Interviewer: A glutamate on the target, ringed by hydrogen bonds from antibody serines, stands out at this site. The target is the FAD assembly factor SdhE from Candidatus Endolissoclinum faulkneri: MTKALEARKKQLRYRSTHTGSKDTELILGQFANKHLESLGESDLDKYEHLLNIEHNLLYRLITNKKIPDKELDTSVLQMLRMLTLNCIK

The starting antibody Fv, numbered sequentially along each chain, is: VH: EVQLVESGGDLVKPGGSLKLSCAASGFTFKYFGMSWVRQTPDKRLEWVATISSSGSYIYYPDTVKGRFTISRDNAKNTLYLQMSSLKSEDTAMYYCTRLLESGDGRGGVFEYWGQGTSVTVSS VL: NIMMTQSPSSLAVSAGEKVTMNCKSSQSLFDSKDGENNLAWYQQKPGQSPKLLIYWASTRYSGVPDRFTGSGSGTDFTLTISSVQTEDLAVYYCHQYLPNSPSTFGGGTKLEIK

Backbone model:
Amino acid sequence: MTKALEARKKQLRYRSTHTGSKDTELILGQFANKHLESLGESDLDKYEHLLNIEHNLLYRLITNKKIPDKELDTSVLQMLRMLTLNCIK
Amino acid sequence: EVQLVESGGDLVKPGGSLKLSCAASGFTFKYFGMSWVRQTPDKRLEWVATISSSGSYIYYPDTVKGRFTISRDNAKNTLYLQMSSLKSEDTAMYYCTRLLESGDGRGGVFEYWGQGTSVTVSS
Amino acid sequence: NIMMTQSPSSLAVSAGEKVTMNCKSSQSLFDSKDGENNLAWYQQKPGQSPKLLIYWASTRYSGVPDRFTGSGSGTDFTLTISSVQTEDLAVYYCHQYLPNSPSTFGGGTKLEIK
Repeated sequence: MTKALEARKKQLRYRSTHTGSKDTELILGQFANKHLESLGESDLDKYEHLLNIEHNLLYRLITNKKIPDKELDTSVLQMLRMLTLNCIK
Repeated sequence: EVQLVESGGDLVKPGGSLKLSCAASGFTFKYFGMSWVRQTPDKRLEWVATISSSGSYIYYPDTVKGRFTISRDNAKNTLYLQMSSLKSEDTAMYYCTRLLESGDGRGGVFEYWGQGTSVTVSS
Repeated sequence: NIMMTQSPSSLAVSAGEKVTMNCKSSQSLFDSKDGENNLAWYQQKPGQSPKLLIYWASTRYSGVPDRFTGSGSGTDFTLTISSVQTEDLAVYYCHQYLPNSPSTFGGGTKLEIK
């Protein structure tokens, strides 16, 4: 159980830097470094969902350029958006 | 690889019922909104139903509301369309589609499409 | 419901030529929540299912070749193929997906290669 959770986090960390888009990789990589280890399983599900979204849409969601669908408007998305706001001057 | 495989299309008489299924694979089904879109014999496309990723939001156009029921079983990675009170104008190829997002509106962008299953309503 | 009108209904061109086809909606497709026009384009090759080309009027879906360009806003939209390839033989559909309106499609534009 604990080894399966660690393997899942390792895979998600890899995916965070291998999305196929430099812009999303930068933001998601920073999120993974800061927060991924502390996420519970429910929040890992929410993060994995975001990683499955097509990259043009994902970039707009995490940079606050698109209002998310109701079931996508989660605490993890809010954390990503706050990280992006702090990086933009 | 994302795959959507529809089944259950058949020849039925007017007033009849039919249940379509769509088996999903190659992605985590529970994360995505799903829709049914049909293509009539004259090649026109018509949105039929949308269900959100959790199943909490469901939408239909007036043309099928009250006759069709969309549902999903996230444990089985399967989307369904229960059709009743079928009419000749329901004759079409029915496509299972995956949305770009979780599906909280009356349709959305249809990212992936299955191969379709054919429904014919004729006396 | 929002009516979608495509023109022309069909056209034929030679490979390498530029193709432009039009889509007009009966009301604006601008979604103020997102700041985007909720207009998509699909390609359906003979014997195949439709495939997504463009959404938000001008955003090319991942993997779609650069020769496909969507443009326009409000009620008037255009799909342009800059140098038509033989594999572009298809029917092209526009589609509006405003969240508070039933999703509707245009009637399609059939592209043939001479």

How do the two meet?

Designer: That glutamate is Glu71, held by heavy-chain CDR-H2. CDR-H1 lies against the target's His49 and Asn52, and CDR-H3 against Asp69 and Lys70. The light chain covers the target's Glu54, Asn56, Leu57, Arg60 and Lys66. All structures and outcomes here are computed predictions, with nothing measured in an assay. Each variant is compared with the incumbent, the best design so far.

Interviewer: What happens with light-chain Tyr55 to Arg and Arg60 to His?

Designer: The variant scores below the starting design. Framework Tyr55 hydrogen-bonds to the target's Glu54 and Leu57 backbone, while light-chain Arg60 bonds through its backbone to the target's Asn56. The variant has no reliable placement, so its contacts cannot explain the drop.

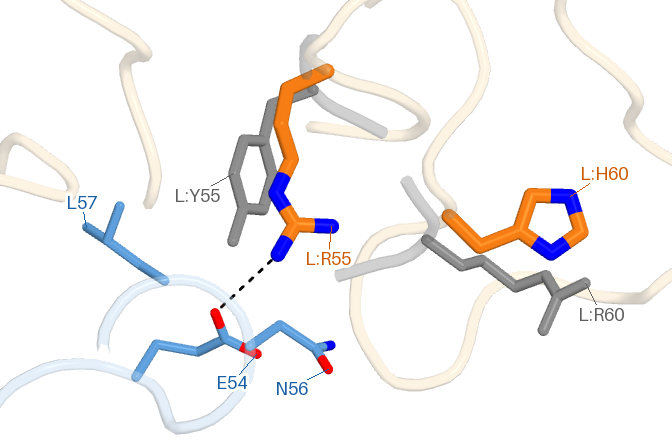
Light-chain Tyr55 to Arg and Arg60 to His, with old side chains gray, new ones orange and target Glu54, Asn56 and Leu57 blue. The close-ups each come from a single predicted structure, whose polar contacts are dashed; a bond that most other predictions lack is treated as absent in the text.

Interviewer: And light-chain Lys33 to Asn with Trp56 to Glu?

Designer: The predicted effect is negative. Glu56 in CDR-L2 forms salt bridges with the target's Arg60 and Lys66, but gives up the tryptophan's packing on Leu57 and Arg60. Asn33 only grazes the target's Ile67. Exposed charge pairs may be poor compensation for a broad aromatic surface.

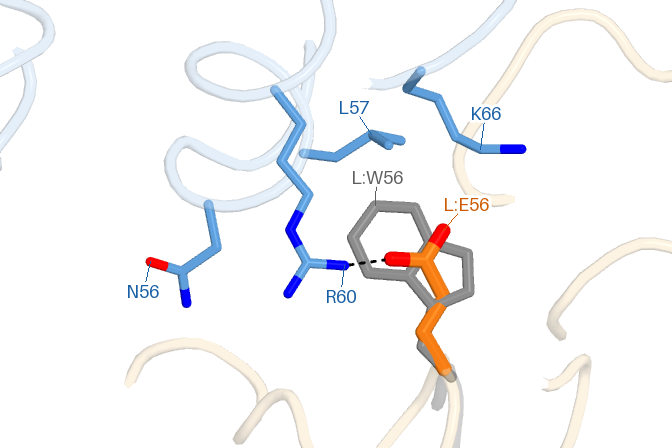
Light-chain Trp56 to Glu beside target Asn56, Leu57, Arg60 and Lys66.

Interviewer: What about heavy-chain Phe32 to Trp and Ser53 to Leu?

Designer: The pair is predicted to stabilize the complex and becomes the incumbent. Phe32 rests on the target's Asn52, whereas the larger indole also reaches His49 and Ile53. Leu53 trades the serine's side-chain hydrogen bond to the target's Glu71 for packing, while keeping the backbone bond. Either could help by burying more surface.

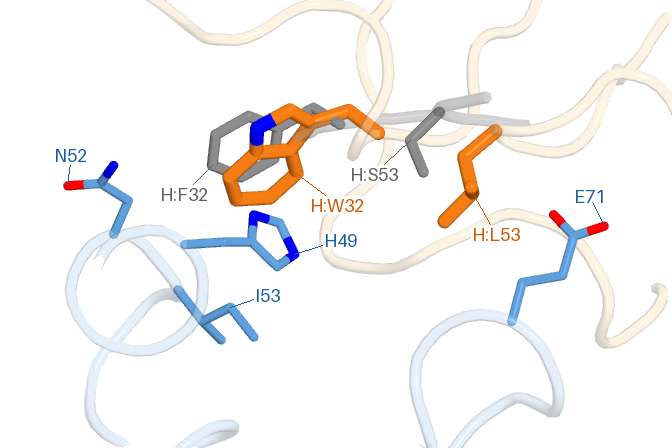
Heavy-chain Phe32 to Trp and Ser53 to Leu with target His49, Asn52, Ile53 and Glu71.

Interviewer: How does heavy-chain Asp104 to Asn fare with light-chain Asp34 to Glu?

Designer: It scores below the incumbent. Asp104 sits near the target's acidic Asp69 and Glu71, yet packs on Asp69 and Lys70 and bonds to the backbone of Lys70 and Glu71. Neutral Asn104 loses nearly all of that, perhaps outweighing any relief from repulsion. Glu34 gains a salt bridge to the target's Lys66 but drops a backbone bond to Arg60.

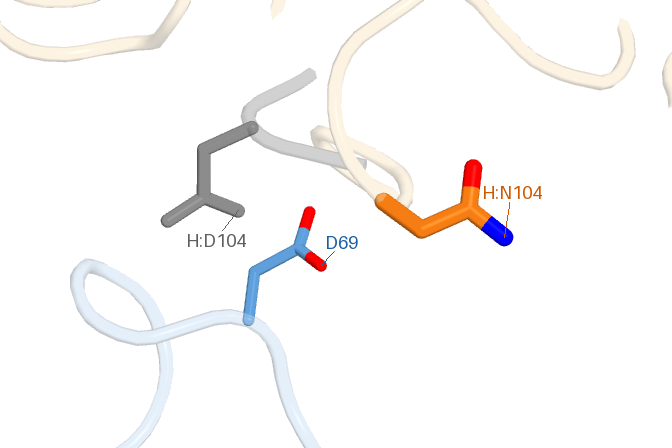
Heavy-chain Asp104 to Asn near target Asp69, with the old binder laid onto the new pose.

Interviewer: Suppose heavy-chain Ser54 goes to Gly and light-chain Asp34 to Ser?

Designer: The predicted effect is strongly negative. Glycine lacks the hydroxyl that Ser54 offers the target's Glu71, and serine lacks the charge that Asp34 places beside Lys66. Both losses could matter, but the pose is too uncertain to say.

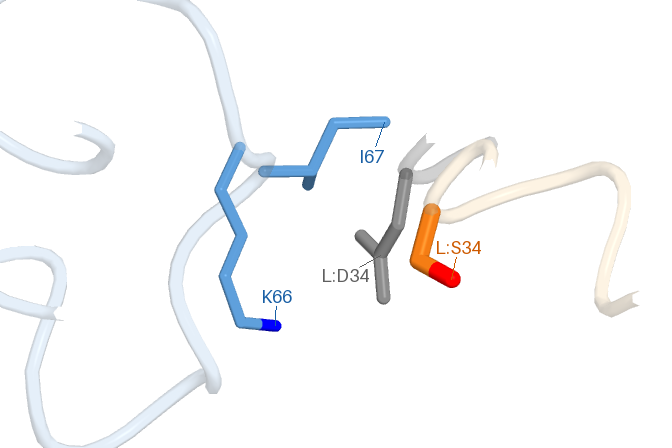
Light-chain Asp34 to Ser near target Lys66 and Ile67.

Interviewer: What comes of heavy-chain Tyr31 to Phe and Asp104 to Glu?

Designer: This variant scores above the incumbent and replaces it. Phe31 keeps the tyrosine's contacts with the target's His49 and adds packing on Asp45 and Lys46. Glu104 retains the aspartate's backbone partners and, being longer, also packs on the target's Glu71. Closer fit may explain the gain, though neither substitution is tested alone.

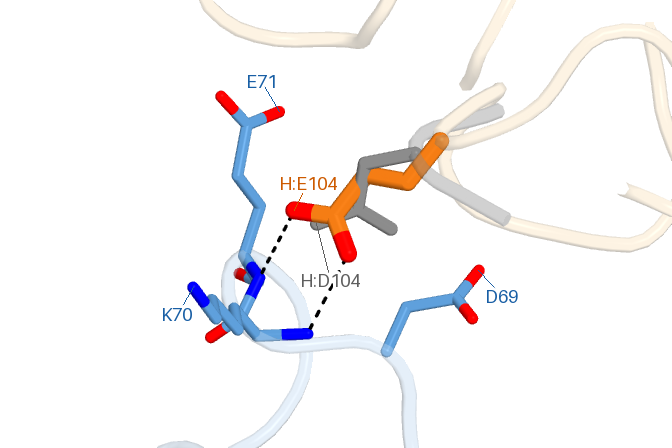
Heavy-chain Asp104 to Glu against target Asp69, Lys70 and Glu71.

Interviewer: And heavy-chain Tyr57 to Gln with Leu100 to Phe?

Designer: They are predicted to destabilize the complex greatly. The Tyr57 ring leans on the target's Glu71, while Gln57 finds no lasting partner. Phe100 in CDR-H3 extends the leucine's packing from the target's Glu54 to Leu57, but light-chain Tyr55 loses its bond to the Leu57 backbone. The missing ring, crowding or both could be responsible.

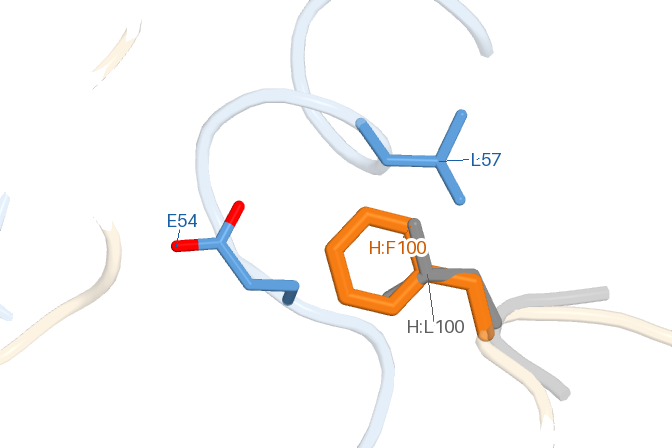
Heavy-chain Leu100 to Phe beside target Glu54 and Leu57.

Interviewer: What does heavy-chain Trp32 to Ser do alongside light-chain Glu36 to Gln?

Designer: It scores far below the incumbent. Serine is too small to span the target's His49, Asn52 and Ile53, and glutamine cannot reproduce the Glu36 salt bridge to the target's Arg60. That is chemical inference, since no dependable pose emerges.

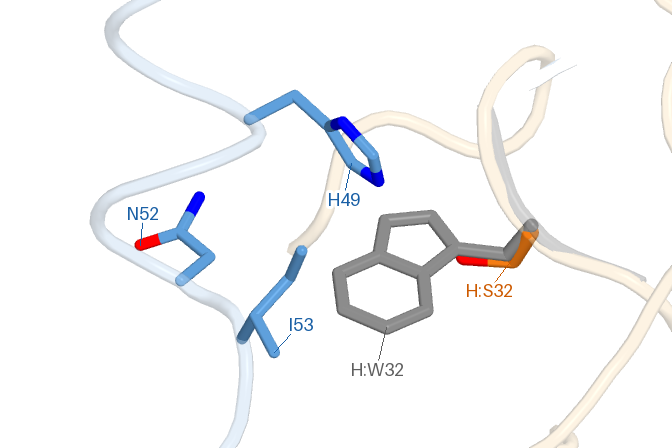
Heavy-chain Trp32 to Ser near target His49, Asn52 and Ile53, with the variant laid onto the earlier design's pose.

Interviewer: How about heavy-chain Leu53 to Ile and light-chain Tyr61 to His?

Designer: The predicted effect is neutral, so the incumbent stays. Like leucine, Ile53 packs on the target's Glu71 and Leu72, and His61 takes over the tyrosine's packing on Glu54. Similar contacts fit the similar outcome.

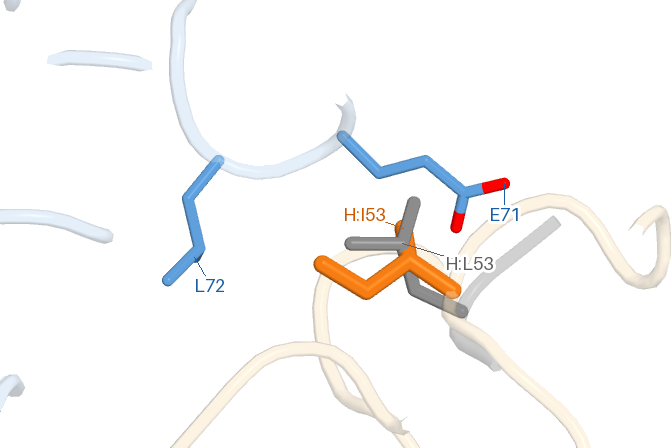
Heavy-chain Leu53 to Ile against target Glu71 and Leu72.

Interviewer: Take heavy-chain Ser54 to Lys with Ser56 to Gly.

Designer: That pair is predicted to destabilize the complex. Lys54 makes a salt bridge with the target's Glu71, but the hydrogen bonds from heavy-chain Ser54 and Ser52 disappear. Gly56 loses only a faint contact there. This glutamate seems to prefer short hydroxyl donors to a long, flexible cation.

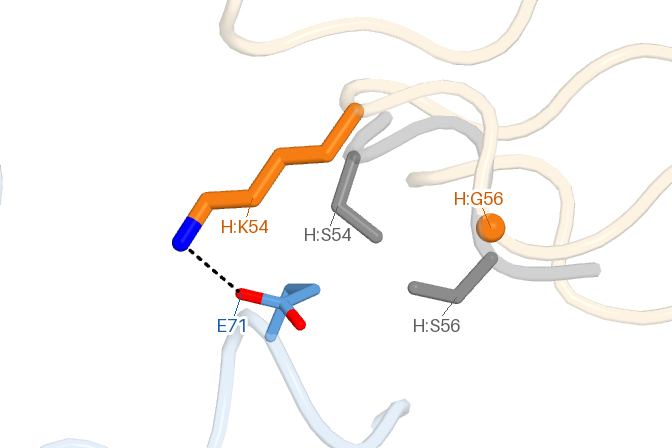
Heavy-chain Ser54 to Lys and Ser56 to Gly near target Glu71.

Interviewer: What if heavy-chain Trp32 to Ser is paired with Leu53 to Tyr?

Designer: The variant falls far below the incumbent. Ser32 makes no sustained contact where tryptophan covers the target's His49, Asn52 and Ile53. Tyr53 reaches His49 and stays on Glu71, but leaves Leu72. Both Ser32 variants fare badly, which suggests the indole matters, though each carries another substitution.

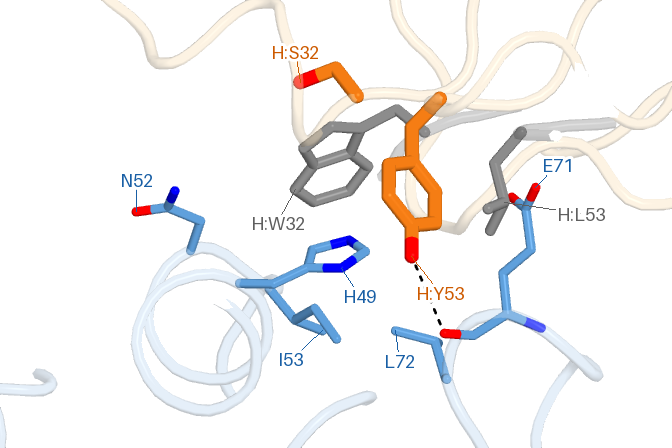
Heavy-chain Leu53 to Tyr and Trp32 to Ser with target His49, Asn52, Ile53, Glu71 and Leu72.

Interviewer: And heavy-chain Thr28 to Asn with Leu53 to Ile?

Designer: The predicted effect is positive, making this the incumbent. Asn28 brushes the target's Asp45, where threonine has no stable contact, and Ile53 preserves the leucine's contacts. Heavy-chain Leu100 gains packing on the target's Leu57, but it also does so in the neutral Ile53 variant. The contacts therefore leave the gain largely unexplained.

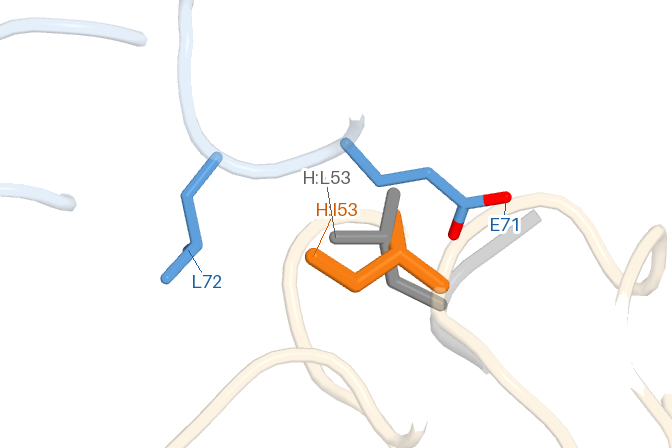
Heavy-chain Leu53 to Ile beside target Glu71 and Leu72.

Interviewer: What follows from heavy-chain Ser54 to Pro and light-chain Tyr55 to Phe?

Designer: Together they are predicted to destabilize the complex severely. Proline has neither a hydroxyl nor a backbone NH, so it merely packs on the target's Glu71, and heavy-chain Ser52 and Ile53 lose their bonds there too. Phe55 still rests on the target's Glu54 but forfeits the tyrosine's hydrogen bonds.

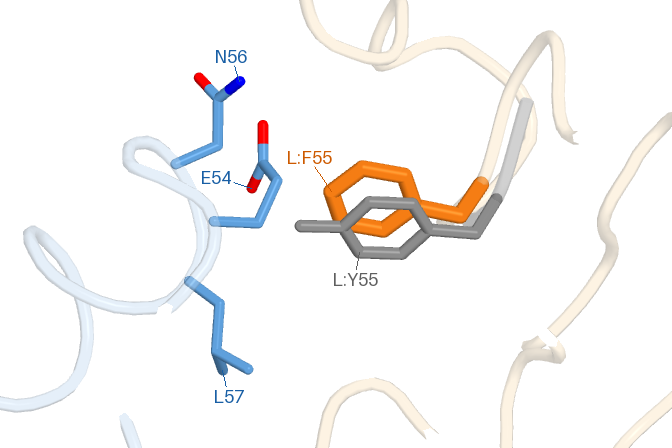
Light-chain Tyr55 to Phe near target Glu54, Asn56 and Leu57.

Interviewer: And light-chain Tyr55 to Phe with heavy-chain Gly105 to Ser?

Designer: It scores level with the incumbent, which stays. Neither glycine nor serine at 105 holds on to the target, and Phe55 again keeps only its packing on the target's Glu54. The tyrosine hydroxyl thus looks dispensable, which points to proline as the likelier cause of the previous drop.

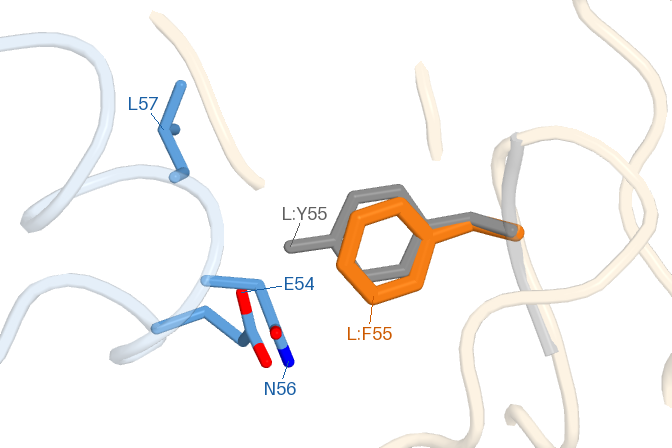
Light-chain Tyr55 to Phe with target Glu54, Asn56 and Leu57.

Interviewer: What about heavy-chain Tyr57 to Asp and light-chain Asp34 to Asn?

Designer: The predicted effect is large and negative. Asp57 replaces a ring packed on the target's Glu71 with a like charge, and heavy-chain Ser52 loses its bond there. Asn34 exchanges a salt bridge to the target's Lys66 for backbone-mediated bonds with Arg60 and Ile67. Repulsion and lost packing may both contribute.

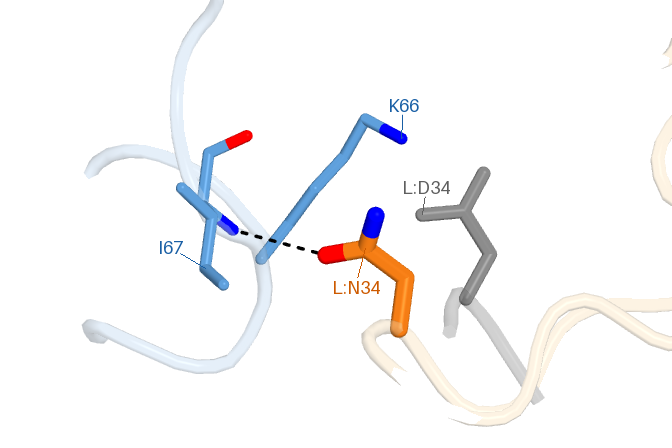
Light-chain Asp34 to Asn beside target Lys66 and Ile67.

Interviewer: How do heavy-chain Phe31 to Ser and Ser56 to Gly come out?

Designer: They score well below the incumbent, a large drop. Ser31 keeps its contacts with the target's His49 but no longer covers Asp45 and Lys46. Position 56 only skims the target's Glu71 either way, so the lost ring is the more plausible cause, although glycine could loosen the loop.

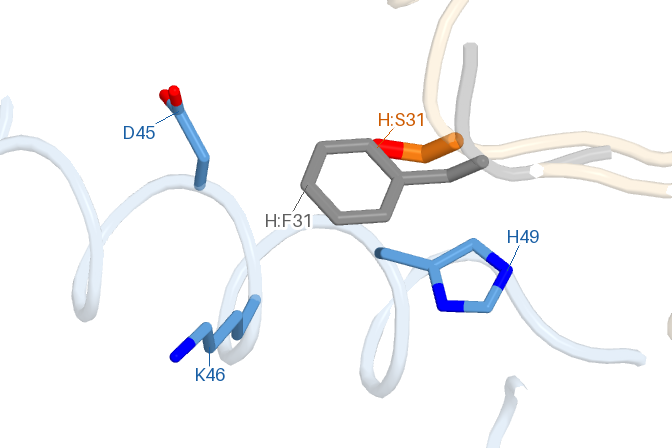
Heavy-chain Phe31 to Ser near target Asp45, Lys46 and His49.

Interviewer: Which design is best overall?

Designer: The one with heavy-chain Asn28, Phe31, Trp32, Ile53 and Glu104 and an unchanged light chain. It scores far above the start, with a confidently predicted interface: VH: EVQLVESGGDLVKPGGSLKLSCAASGFNFKFWGMSWVRQTPDKRLEWVATISISGSYIYYPDTVKGRFTISRDNAKNTLYLQMSSLKSEDTAMYYCTRLLESGEGRGGVFEYWGQGTSVTVSS VL: NIMMTQSPSSLAVSAGEKVTMNCKSSQSLFDSKDGENNLAWYQQKPGQSPKLLIYWASTRYSGVPDRFTGSGSGTDFTLTISSVQTEDLAVYYCHQYLPNSPSTFGGGTKLEIK

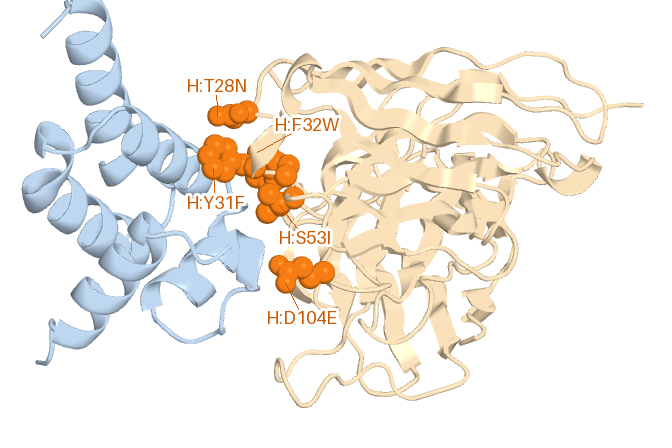
The final complex, with the target pale blue, the binder pale orange and side chains that differ from the start as orange spheres.

Interviewer: So what does this target want from a binder?

Designer: The predictions favor aromatic rings at heavy-chain 31 and 32, covering the target's helix around His49. Around the target's Glu71 they favor heavy-chain serines at 52 and 54, isoleucine or leucine at 53, tyrosine at 57, and glutamate at 104 reaching the target's backbone. On the light chain they favor rings at 55 and 56, with Asp34 and Glu36 facing the target's Lys66 and Arg60.

Because the substitutions come in pairs, these preferences are inferences. The predictions argue against shrinking those rings, against glycine, lysine or proline at heavy-chain 54, and against giving up packing or hydrogen bonds merely to match charges.